The target is a response regulatory domain-containing protein from Acetobacteraceae. Its binding site consists of a helix, partly hydrophobic and partly acidic, and a neighboring strand.

Target sequence: MNDAAAPDAPPATVLVVEDEALVAMLVADALADAGYRPVCTPDGRTGLAASGPGAEVRAAVVDLRLADGLDGRWVVRDLREERPALPVVVVTGFHPEAPQADLRGLGGPTLRLCKPFHGDDLAGVVAAVLDAPATPETPRRRRTDLLRATA

Starting minibinder, 91 residues: MSVEEMRRLLRRVLRRAREGRVVYNFPAPAAVSSFKLGREEDEEVERLLRELKEEYGLSDFTVEFFRIIHEQMKKKGQSRLFLEALRSARQ

This is the structural model for those sequences.
């Protein structure tokens, strides 16, 4: 039993940026069930305010499509100005090939979860992004990078 | 989403709200409650939220969050789904 850290550690705070309140509620429900402490906000400005230094946000779940056509990728960039390595799960209904689903250039650890999703999938993806290296070295990115590393 | 799925979700949300384990930080539109009281569905939701607030010890922030959910679902034609699920979740 590895329980030395768990009893004394507060639950990891996960920021949720999602303007559709029902979706925010579904995300929060899944995160709370998995043992995280969700903090739900409808936009990036409210999210940044909720992520101040004392909030100790460990990861964020950000919907790519926000109210009034605002792009969740801007929220990710803003969050990462203060925290370049902040793990982020982006939630999207866009087709993976759509220009709006393009996650290249956002910086730190970023994983995608497509709508509709089950809560177990969300919790699993959040756990995965928390374990991701701060400098992404994905095996699927380029095989030439892998050959270079082994040579 | 089915009424039963929504009911199960809302039941968990109500329990967690009682325990203070989730934060909903959705700023309320200032004018919404003052000019929509003539709609029968809106009045029914307000009565239900007042009862739930007392029964579950909900904060004003949580009550406002439920109002926002109802308003957004109403725009999608799903007000009855929300009402039915919320009523049945209190059991």
């Amino acid at each position: 039993m590895n329980d030395a850290a768990a009893p004394d550690a507060p639950p990891a705070t996960v920021l949720v940026v999602e303007d559709e309140a029902l979706v925010a509620m579904l995300v929060a429900d899944a995160l709370a069930d998995a043992g995280y402490r969700p903090v739900c906000t409808p936009d990036g400005r409210t999210g940044l305010a909720a992520s101040g230094p004392g909030a100790e946000v460990r990861a964020a779940v950000v919907d790519l499509r926000l109210a009034d056509g605002l792009d969740g990728r801007w929220v990710v960039r803003d969050l990462r100005e203060e925290r370049p390595a902040l793990p982020v799960v982006v939630v999207t209904g866009f087709h993976p090939e759509a220009p709006q689903a393009d996650l290249r250039g956002l910086g730190g650890p970023t994983l995608r979860l497509c709508k509709p999703f089950h809560g177990d999938d969300l919790a699993g993806v959040v756990a995965a992004v928390l374990d991701a290296p701060a400098t992404p070295e994905t095996p699927r990115r380029r095989r030439t990078d892998l050959l270079r590393a082994t040579a | 989403m089915s009424v039963e799925e929504m009911r199960r979700l809302l039941r968990r949300v109500l329990r967690r709200a009682r325990e203070g384990r989730v934060v909903y930080n959705f700023p309320a539109p200032a004018a919404v409650s003052s000019f929509k009281l003539g709609r029968e569905e809106d009045e029914e939701v307000e009565r239900l939220l007042r009862e739930l607030k007392e029964e579950y010890g909900l904060s004003d922030f949580t009550v406002e969050f439920f109002r926002i959910i109802h308003e957004q679902m109403k725009k999608k034609g799903q007000s009855r789904l929300f009402l039915e699920a919320l009523r049945s979740a209190r059991q």

All structures here are computed, and every verdict on binding is a prediction from a modeled interface, not a measurement.

At the start, binder helices 1 and 4 cover the target's Ala21, Leu22, Met25 and Leu26, while basic side chains reach its Glu20, Asp29 and Asp33. A binder loop runs along the target strand, pairing backbones with its Pro38 and Cys40. This design is the first running best.

Step 1 is V13T+V22I. The binder's Val13, in helix 1, rests on target Met25, and its Val22, in the loop, on target Pro38. The substitutions enhance predicted affinity for the target. Thr13 keeps the same contact, while Ile22 adds target Ala28 and Ala32. The longer side chain may fill space between the target's helix and strand, though neither edit is tested alone. Both carry forward.

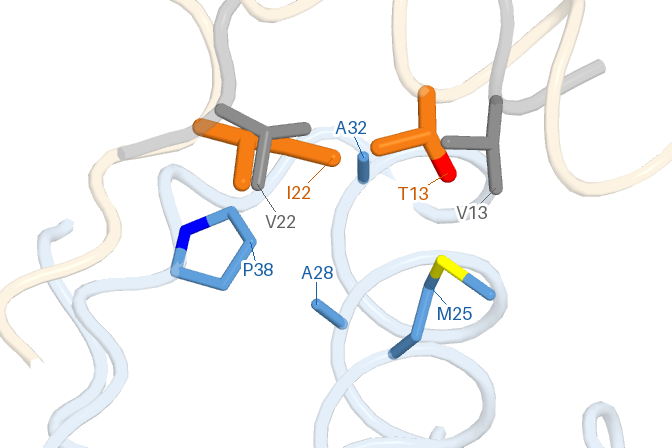
V22I and V13T near target Met25, Ala28, Ala32 and Pro38, with old side chains gray, new ones orange and target residues blue. In every panel, a dashed line is a polar contact in that particular model; a bond that most other predictions lack is treated as absent in the text.

Step 2 is M1R+L10P. The binder's Met1, at the chain's tip, lies against target Leu26, and its Leu10, in helix 1, against target Met25. This variant is predicted to bind the target far worse. Neither new residue holds a steady contact, and binder Lys76 loses its salt bridge to target Glu20. Proline lacks the amide hydrogen a helix uses and may distort helix 1. The running best stands.

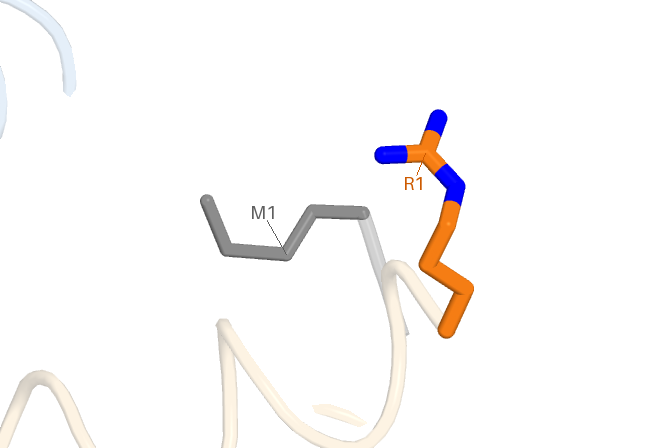
M1R, with the old binder laid onto the new pose and no target residue near enough to draw.

Step 3 is R16G+P27L. Arg16, in binder helix 1, forms salt bridges with target Asp29 and Asp33, and the binder loop's Pro27 meets target Pro42. Against the target, the pair makes for a much worse binder in the model. No reliable bound arrangement emerges, so contacts cannot explain the result. Glycine does remove a charge and tends to loosen helices, either of which could contribute. Both edits are dropped.

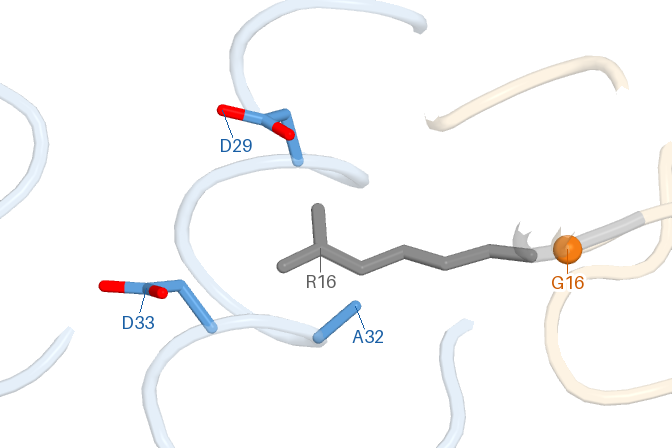
R16G beside target Asp29, Ala32 and Asp33.

Step 4, R16N+N25A, changes the same arginine along with the binder loop's Asn25, which pairs backbones with target Cys40 and touches target Thr46. The edits greatly weaken predicted binding. Ala25 retains the backbone bond but not the threonine contact, and Asn16 hydrogen-bonds to target Asp29 without either salt bridge. A short, neutral amide is probably a poor substitute for arginine here. Neither edit is kept.

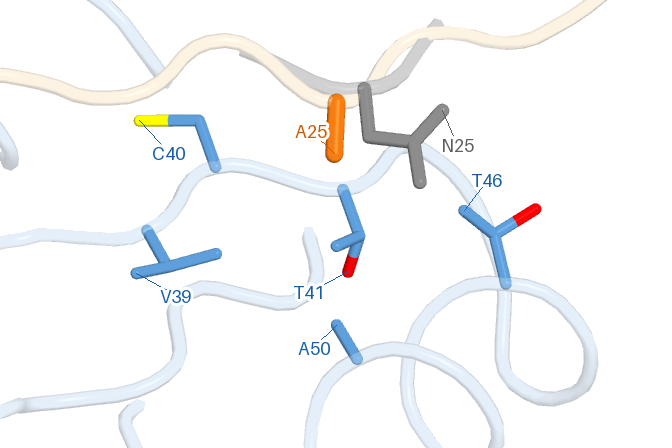
N25A near target Val39, Cys40, Thr41 and Thr46.

Step 5 is R12H+G20L. Arg12, in binder helix 1, pairs with the charge of target Asp29, and the binder loop's Gly20 makes a backbone hydrogen bond to target Arg37. The computed effect is strongly unfavorable. The binder cannot be placed with confidence, so any reason is tentative: histidine is mostly uncharged, and leucine allows fewer backbone shapes than glycine. The running best is unchanged.

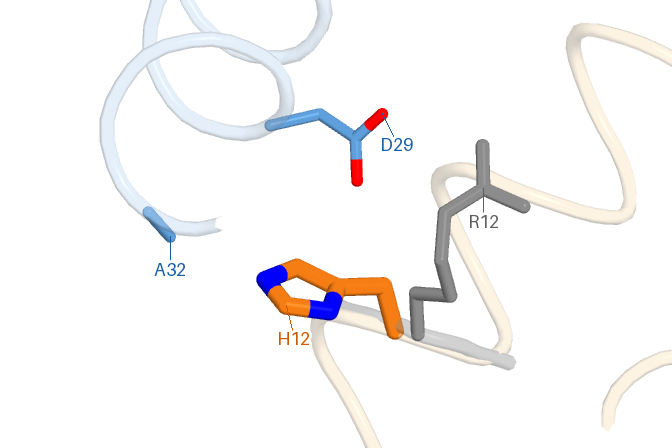
R12H near target Asp29 and Ala32, with the variant laid onto the earlier design's pose.

Step 6 is F26Y+I68T. The binder loop's Phe26 sits among target Ala21, Cys40, Thr41 and Pro42, while Ile68, in binder helix 4, grazes that alanine. The substitutions enhance modeled affinity. Tyr26 keeps all those contacts except the alanine, against which Thr68 now rests, and hydrogen-bonds to the backbone of target Glu18. Adding a polar anchor while preserving the ring plausibly helps, though the gain belongs to the pair. Both join the running best.

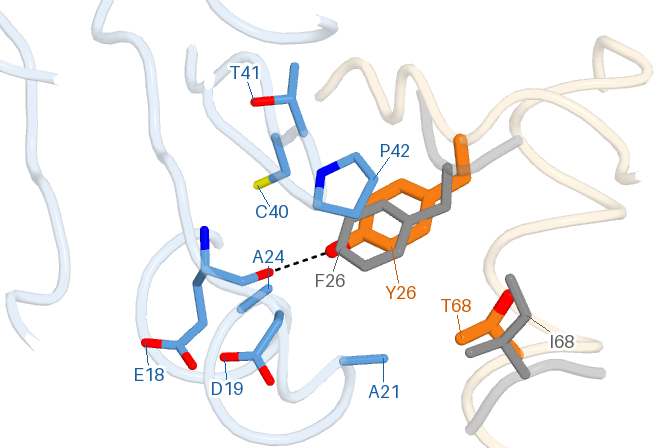
F26Y and I68T among target Glu18, Ala21, Cys40, Thr41 and Pro42.

Step 7 is R21L+Y24K, both in the binder loop. Arg21 brushes target Tyr36, Arg37 and Pro38, and Tyr24 covers target Cys40. This variant is expected to bind far worse. Its placement is too uncertain for contacts to be read, but losing a ring beside the paired backbones may unsettle the loop. The edits are discarded.

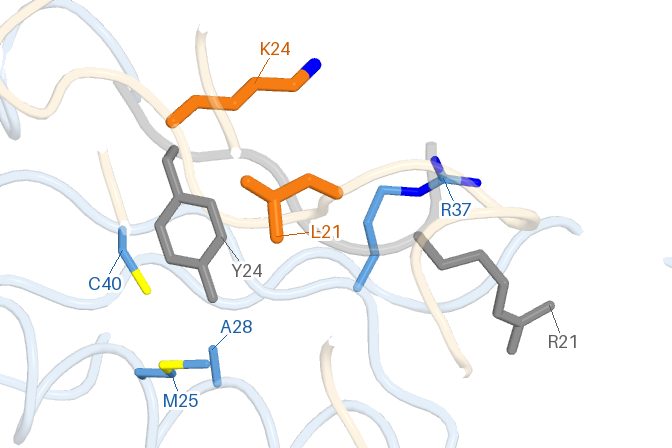
Y24K and R21L near target Met25, Ala28, Arg37 and Cys40.

Step 8, R12I+R16Q, replaces the two binder arginines that engage target Asp29, one of which also reaches target Asp33. The pair makes for a much worse predicted binder. Ile12 and Gln16 only skim the surface, and a new hydrogen bond from binder Thr13 to target Asp29 does not compensate. This acidic patch appears to want positive charge, and the running best keeps its arginines.

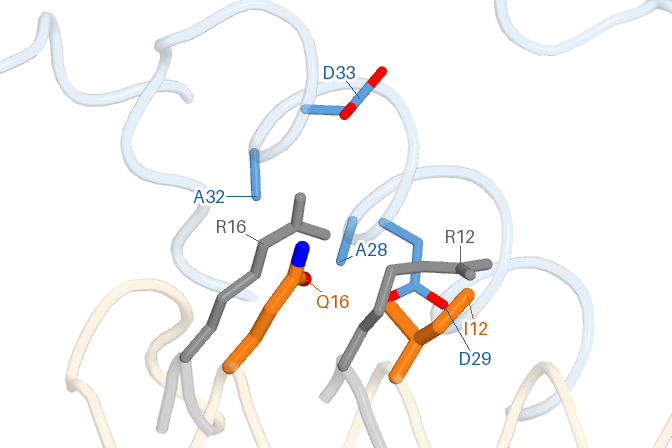
R16Q and R12I facing target Ala28, Asp29, Ala32 and Asp33.

Step 9 is T13L+G20Y. Binder Thr13 touches target Met25, and binder Gly20 bonds to target Arg37. The edits sharply weaken computed binding. Leu13 keeps its contact, but the binder shifts, and Tyr20 takes over target Ala28, Ala32 and Pro38 from binder Ile22. New polar contacts appear too, yet the rearrangement seems to cost more than they return. Neither edit carries forward.

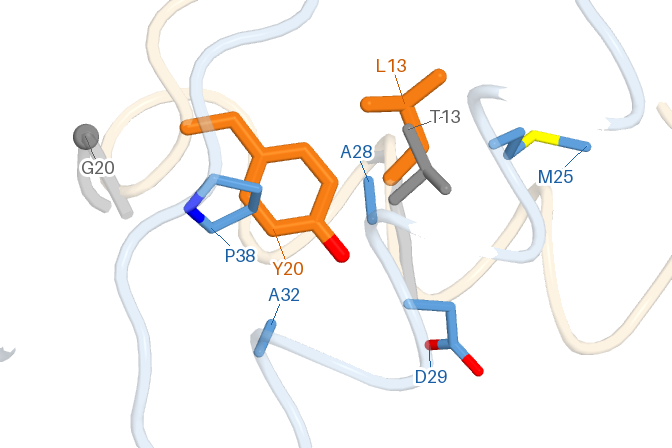
G20Y and T13L near target Met25, Ala28, Ala32 and Pro38, with the old binder laid onto the new pose.

Step 10 is L9V+F65E. Leu9, in binder helix 1, spans target Met25, Leu26 and Asp29, and Phe65, in binder helix 4, covers target Ala21 and Met25. The prediction is strongly unfavorable. Both new residues make only glancing contact, the binder moves, and its Arg12 loses the salt bridge. Shrinking one hydrophobic side chain and charging another likely undermines the core of the interface. The running best stands.

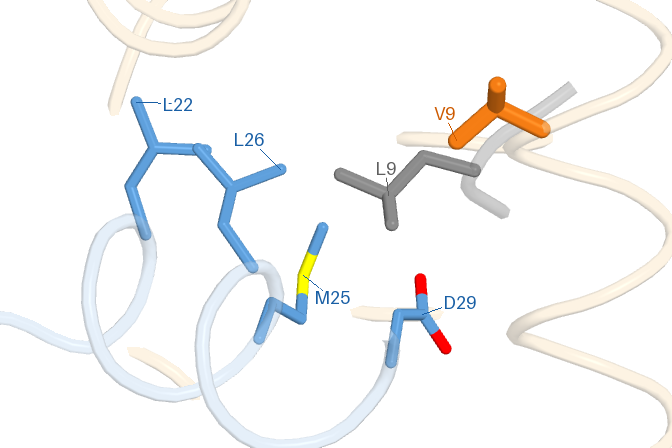
L9V beside target Leu22, Met25, Leu26 and Asp29.

Step 11, M6W+F65M, changes that phenylalanine along with Met6, which leans from binder helix 1 onto target Leu22. The substitutions greatly reduce predicted affinity. Trp6 keeps the leucine contact, but Met65 holds only target Met25, and binder Gln72 loses its bond to target Asp19. Methionine may fill the space less well than a ring, or tryptophan may crowd its neighbors. Both are dropped.

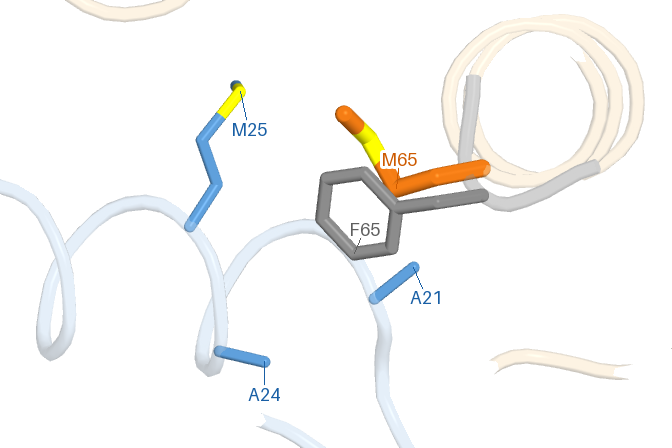
F65M near target Ala21, Ala24 and Met25.

Step 12 is L10I+I69L. Binder Leu10 contacts target Met25, and Ile69, in binder helix 4, contacts target Ala21 and Met25. This variant is predicted to bind the target better. Ile10 only grazes the methionine and binder Thr68 loses its packing on the alanine, but Leu69 adds target Leu22. Moving a side-chain branch may refine the fit without changing size, though the edits' shares are unknown. Both carry forward.

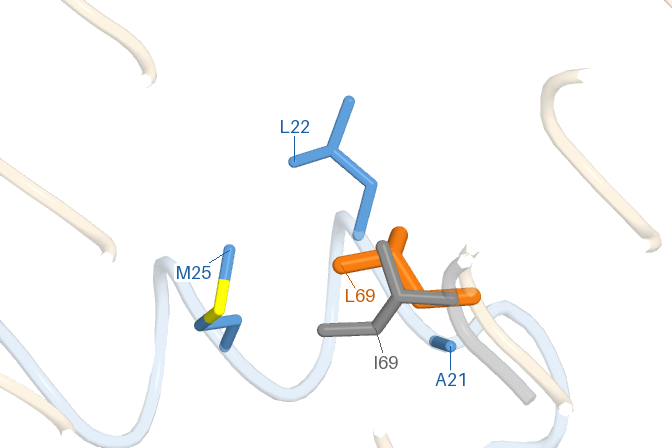
I69L against target Ala21, Leu22 and Met25.

Step 13 is R12F+Y26K. Binder Arg12 pairs with target Asp29, while binder Tyr26 bonds to target Glu18 and lies over target Cys40, Thr41 and Pro42. In the model, the pair makes for a far worse binder. No dependable complex emerges to show why, but giving up both a salt bridge and an anchored ring is a plausible cause. Neither edit is kept.

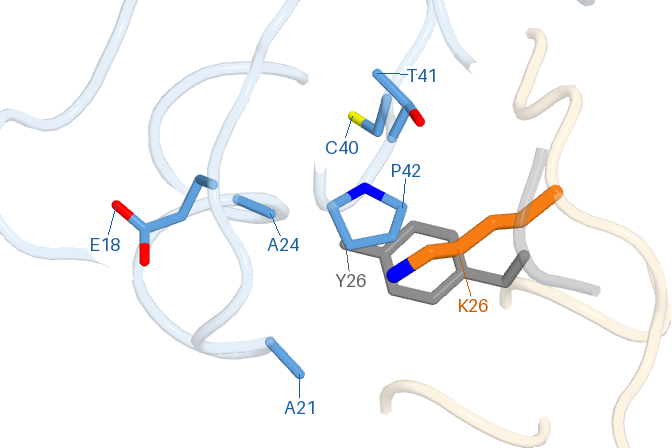
Y26K among target Glu18, Ala21, Cys40, Thr41 and Pro42.

Step 14 is R21Y+Q72R. Binder Arg21 lightly touches the surface around target Arg37. Gln72, in binder helix 4, hydrogen-bonds to the backbone of target Asp19 and Ala21 and rests on target Glu20. The edits greatly weaken predicted binding. The binder's position is unresolved, though arginine may be unable to reproduce the bonds of glutamine's shorter amide. The running best is unchanged.

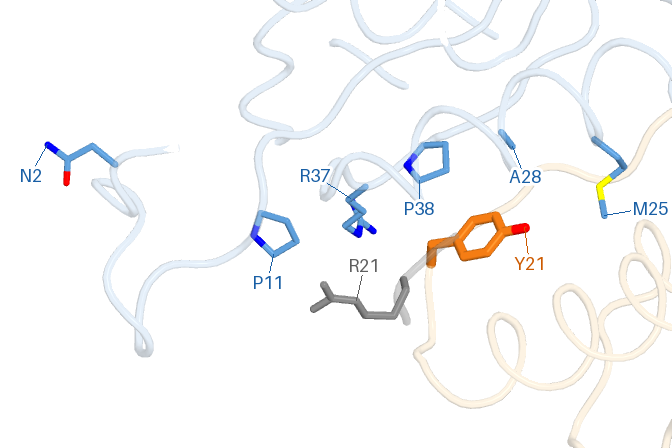
R21Y near target Pro11, Met25, Ala28, Arg37 and Pro38.

Step 15, G20F+R21L, changes the binder loop's glycine, bonded to target Arg37, and the lightly engaged arginine next to it. The modeled effect is strongly unfavorable. The binder shifts, neither new residue finds a stable contact, and binder Ile22 loses its packing. Every bulky replacement of Gly20 has fared badly, suggesting that the loop needs glycine, although each came with another edit. These edits are discarded.

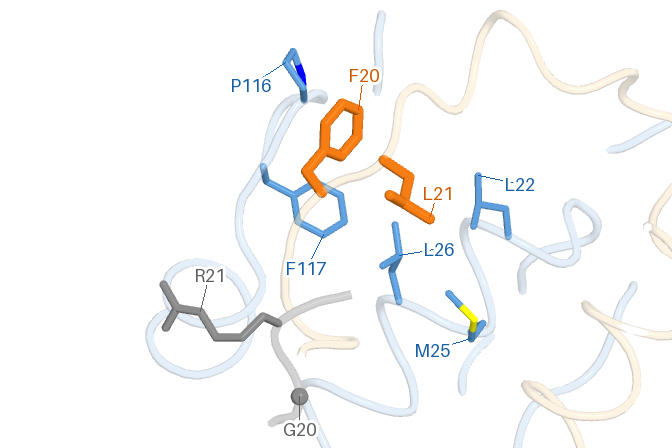
R21L and G20F near target Leu22, Met25, Leu26, Pro116 and Phe117, with the old binder laid onto the new pose.

Step 16 is I10F+Q72Y. Binder Ile10 skims target Met25, and binder Gln72 holds the backbone of target Asp19 and Ala21. The substitutions reduce predicted affinity. Phe10 settles on the methionine and Tyr72 on target Leu22, but the glutamine's hydrogen bonds vanish, as does the salt bridge from binder Lys76 to target Glu20. The added packing apparently cannot repay those losses, and both edits are dropped.

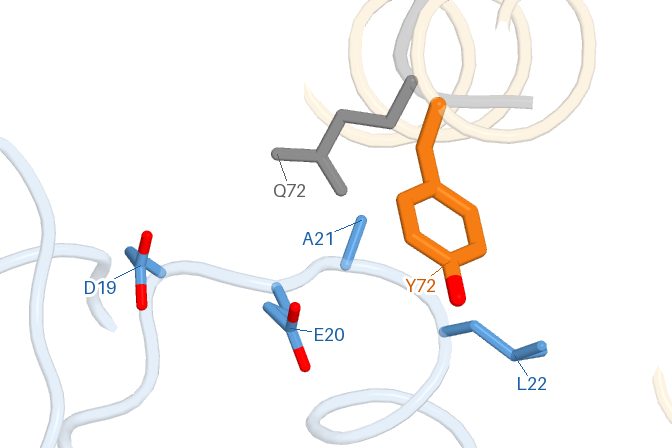
Q72Y near target Asp19, Glu20, Ala21 and Leu22.

The overall best is the design from step 12, carrying L10I+V13T+V22I+F26Y+I68T+I69L, and it is predicted to bind far better than the start, with a confidently modeled interface.

Final sequence: MSVEEMRRLIRRTLRRAREGRIVYNYPAPAAVSSFKLGREEDEEVERLLRELKEEYGLSDFTVEFFRTLHEQMKKKGQSRLFLEALRSARQ

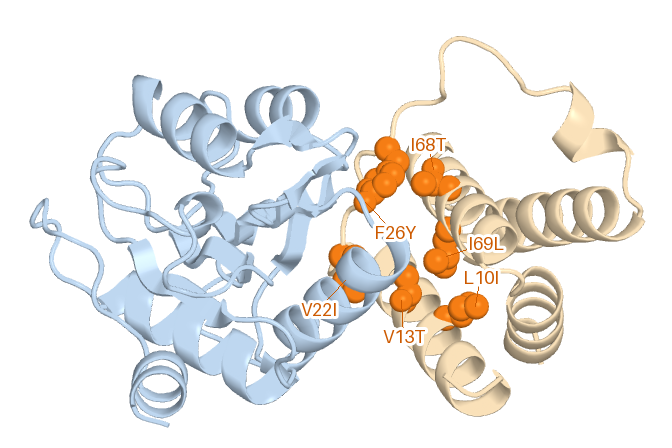
The final complex, with the target pale blue, the binder pale orange and side chains that differ from the start as orange spheres.

The predictions favor a binder that covers target Ala21, Leu22, Met25 and Leu26 with hydrophobic Leu9, Phe65 and Leu69, alongside a small Thr13. Around that core, they favor binder Arg12 and Arg16 facing the target's Asp29 and Asp33, binder Gln72 bonding to target backbone, and binder Lys76 opposite target Glu20. In the binder loop, they favor backbone pairing through Val23 and Asn25, glycine at 20, isoleucine at 22, and aromatic rings at 24 and 26, the latter with a hydroxyl for the backbone of target Glu18.

Because edits came in pairs, each preference is an inference. The predictions argue against neutralizing the binder's interface arginines, putting proline in helix 1, adding bulk at 20, or replacing Gln72 or the interface rings. They favor modest changes in shape or polarity that extend an existing fit.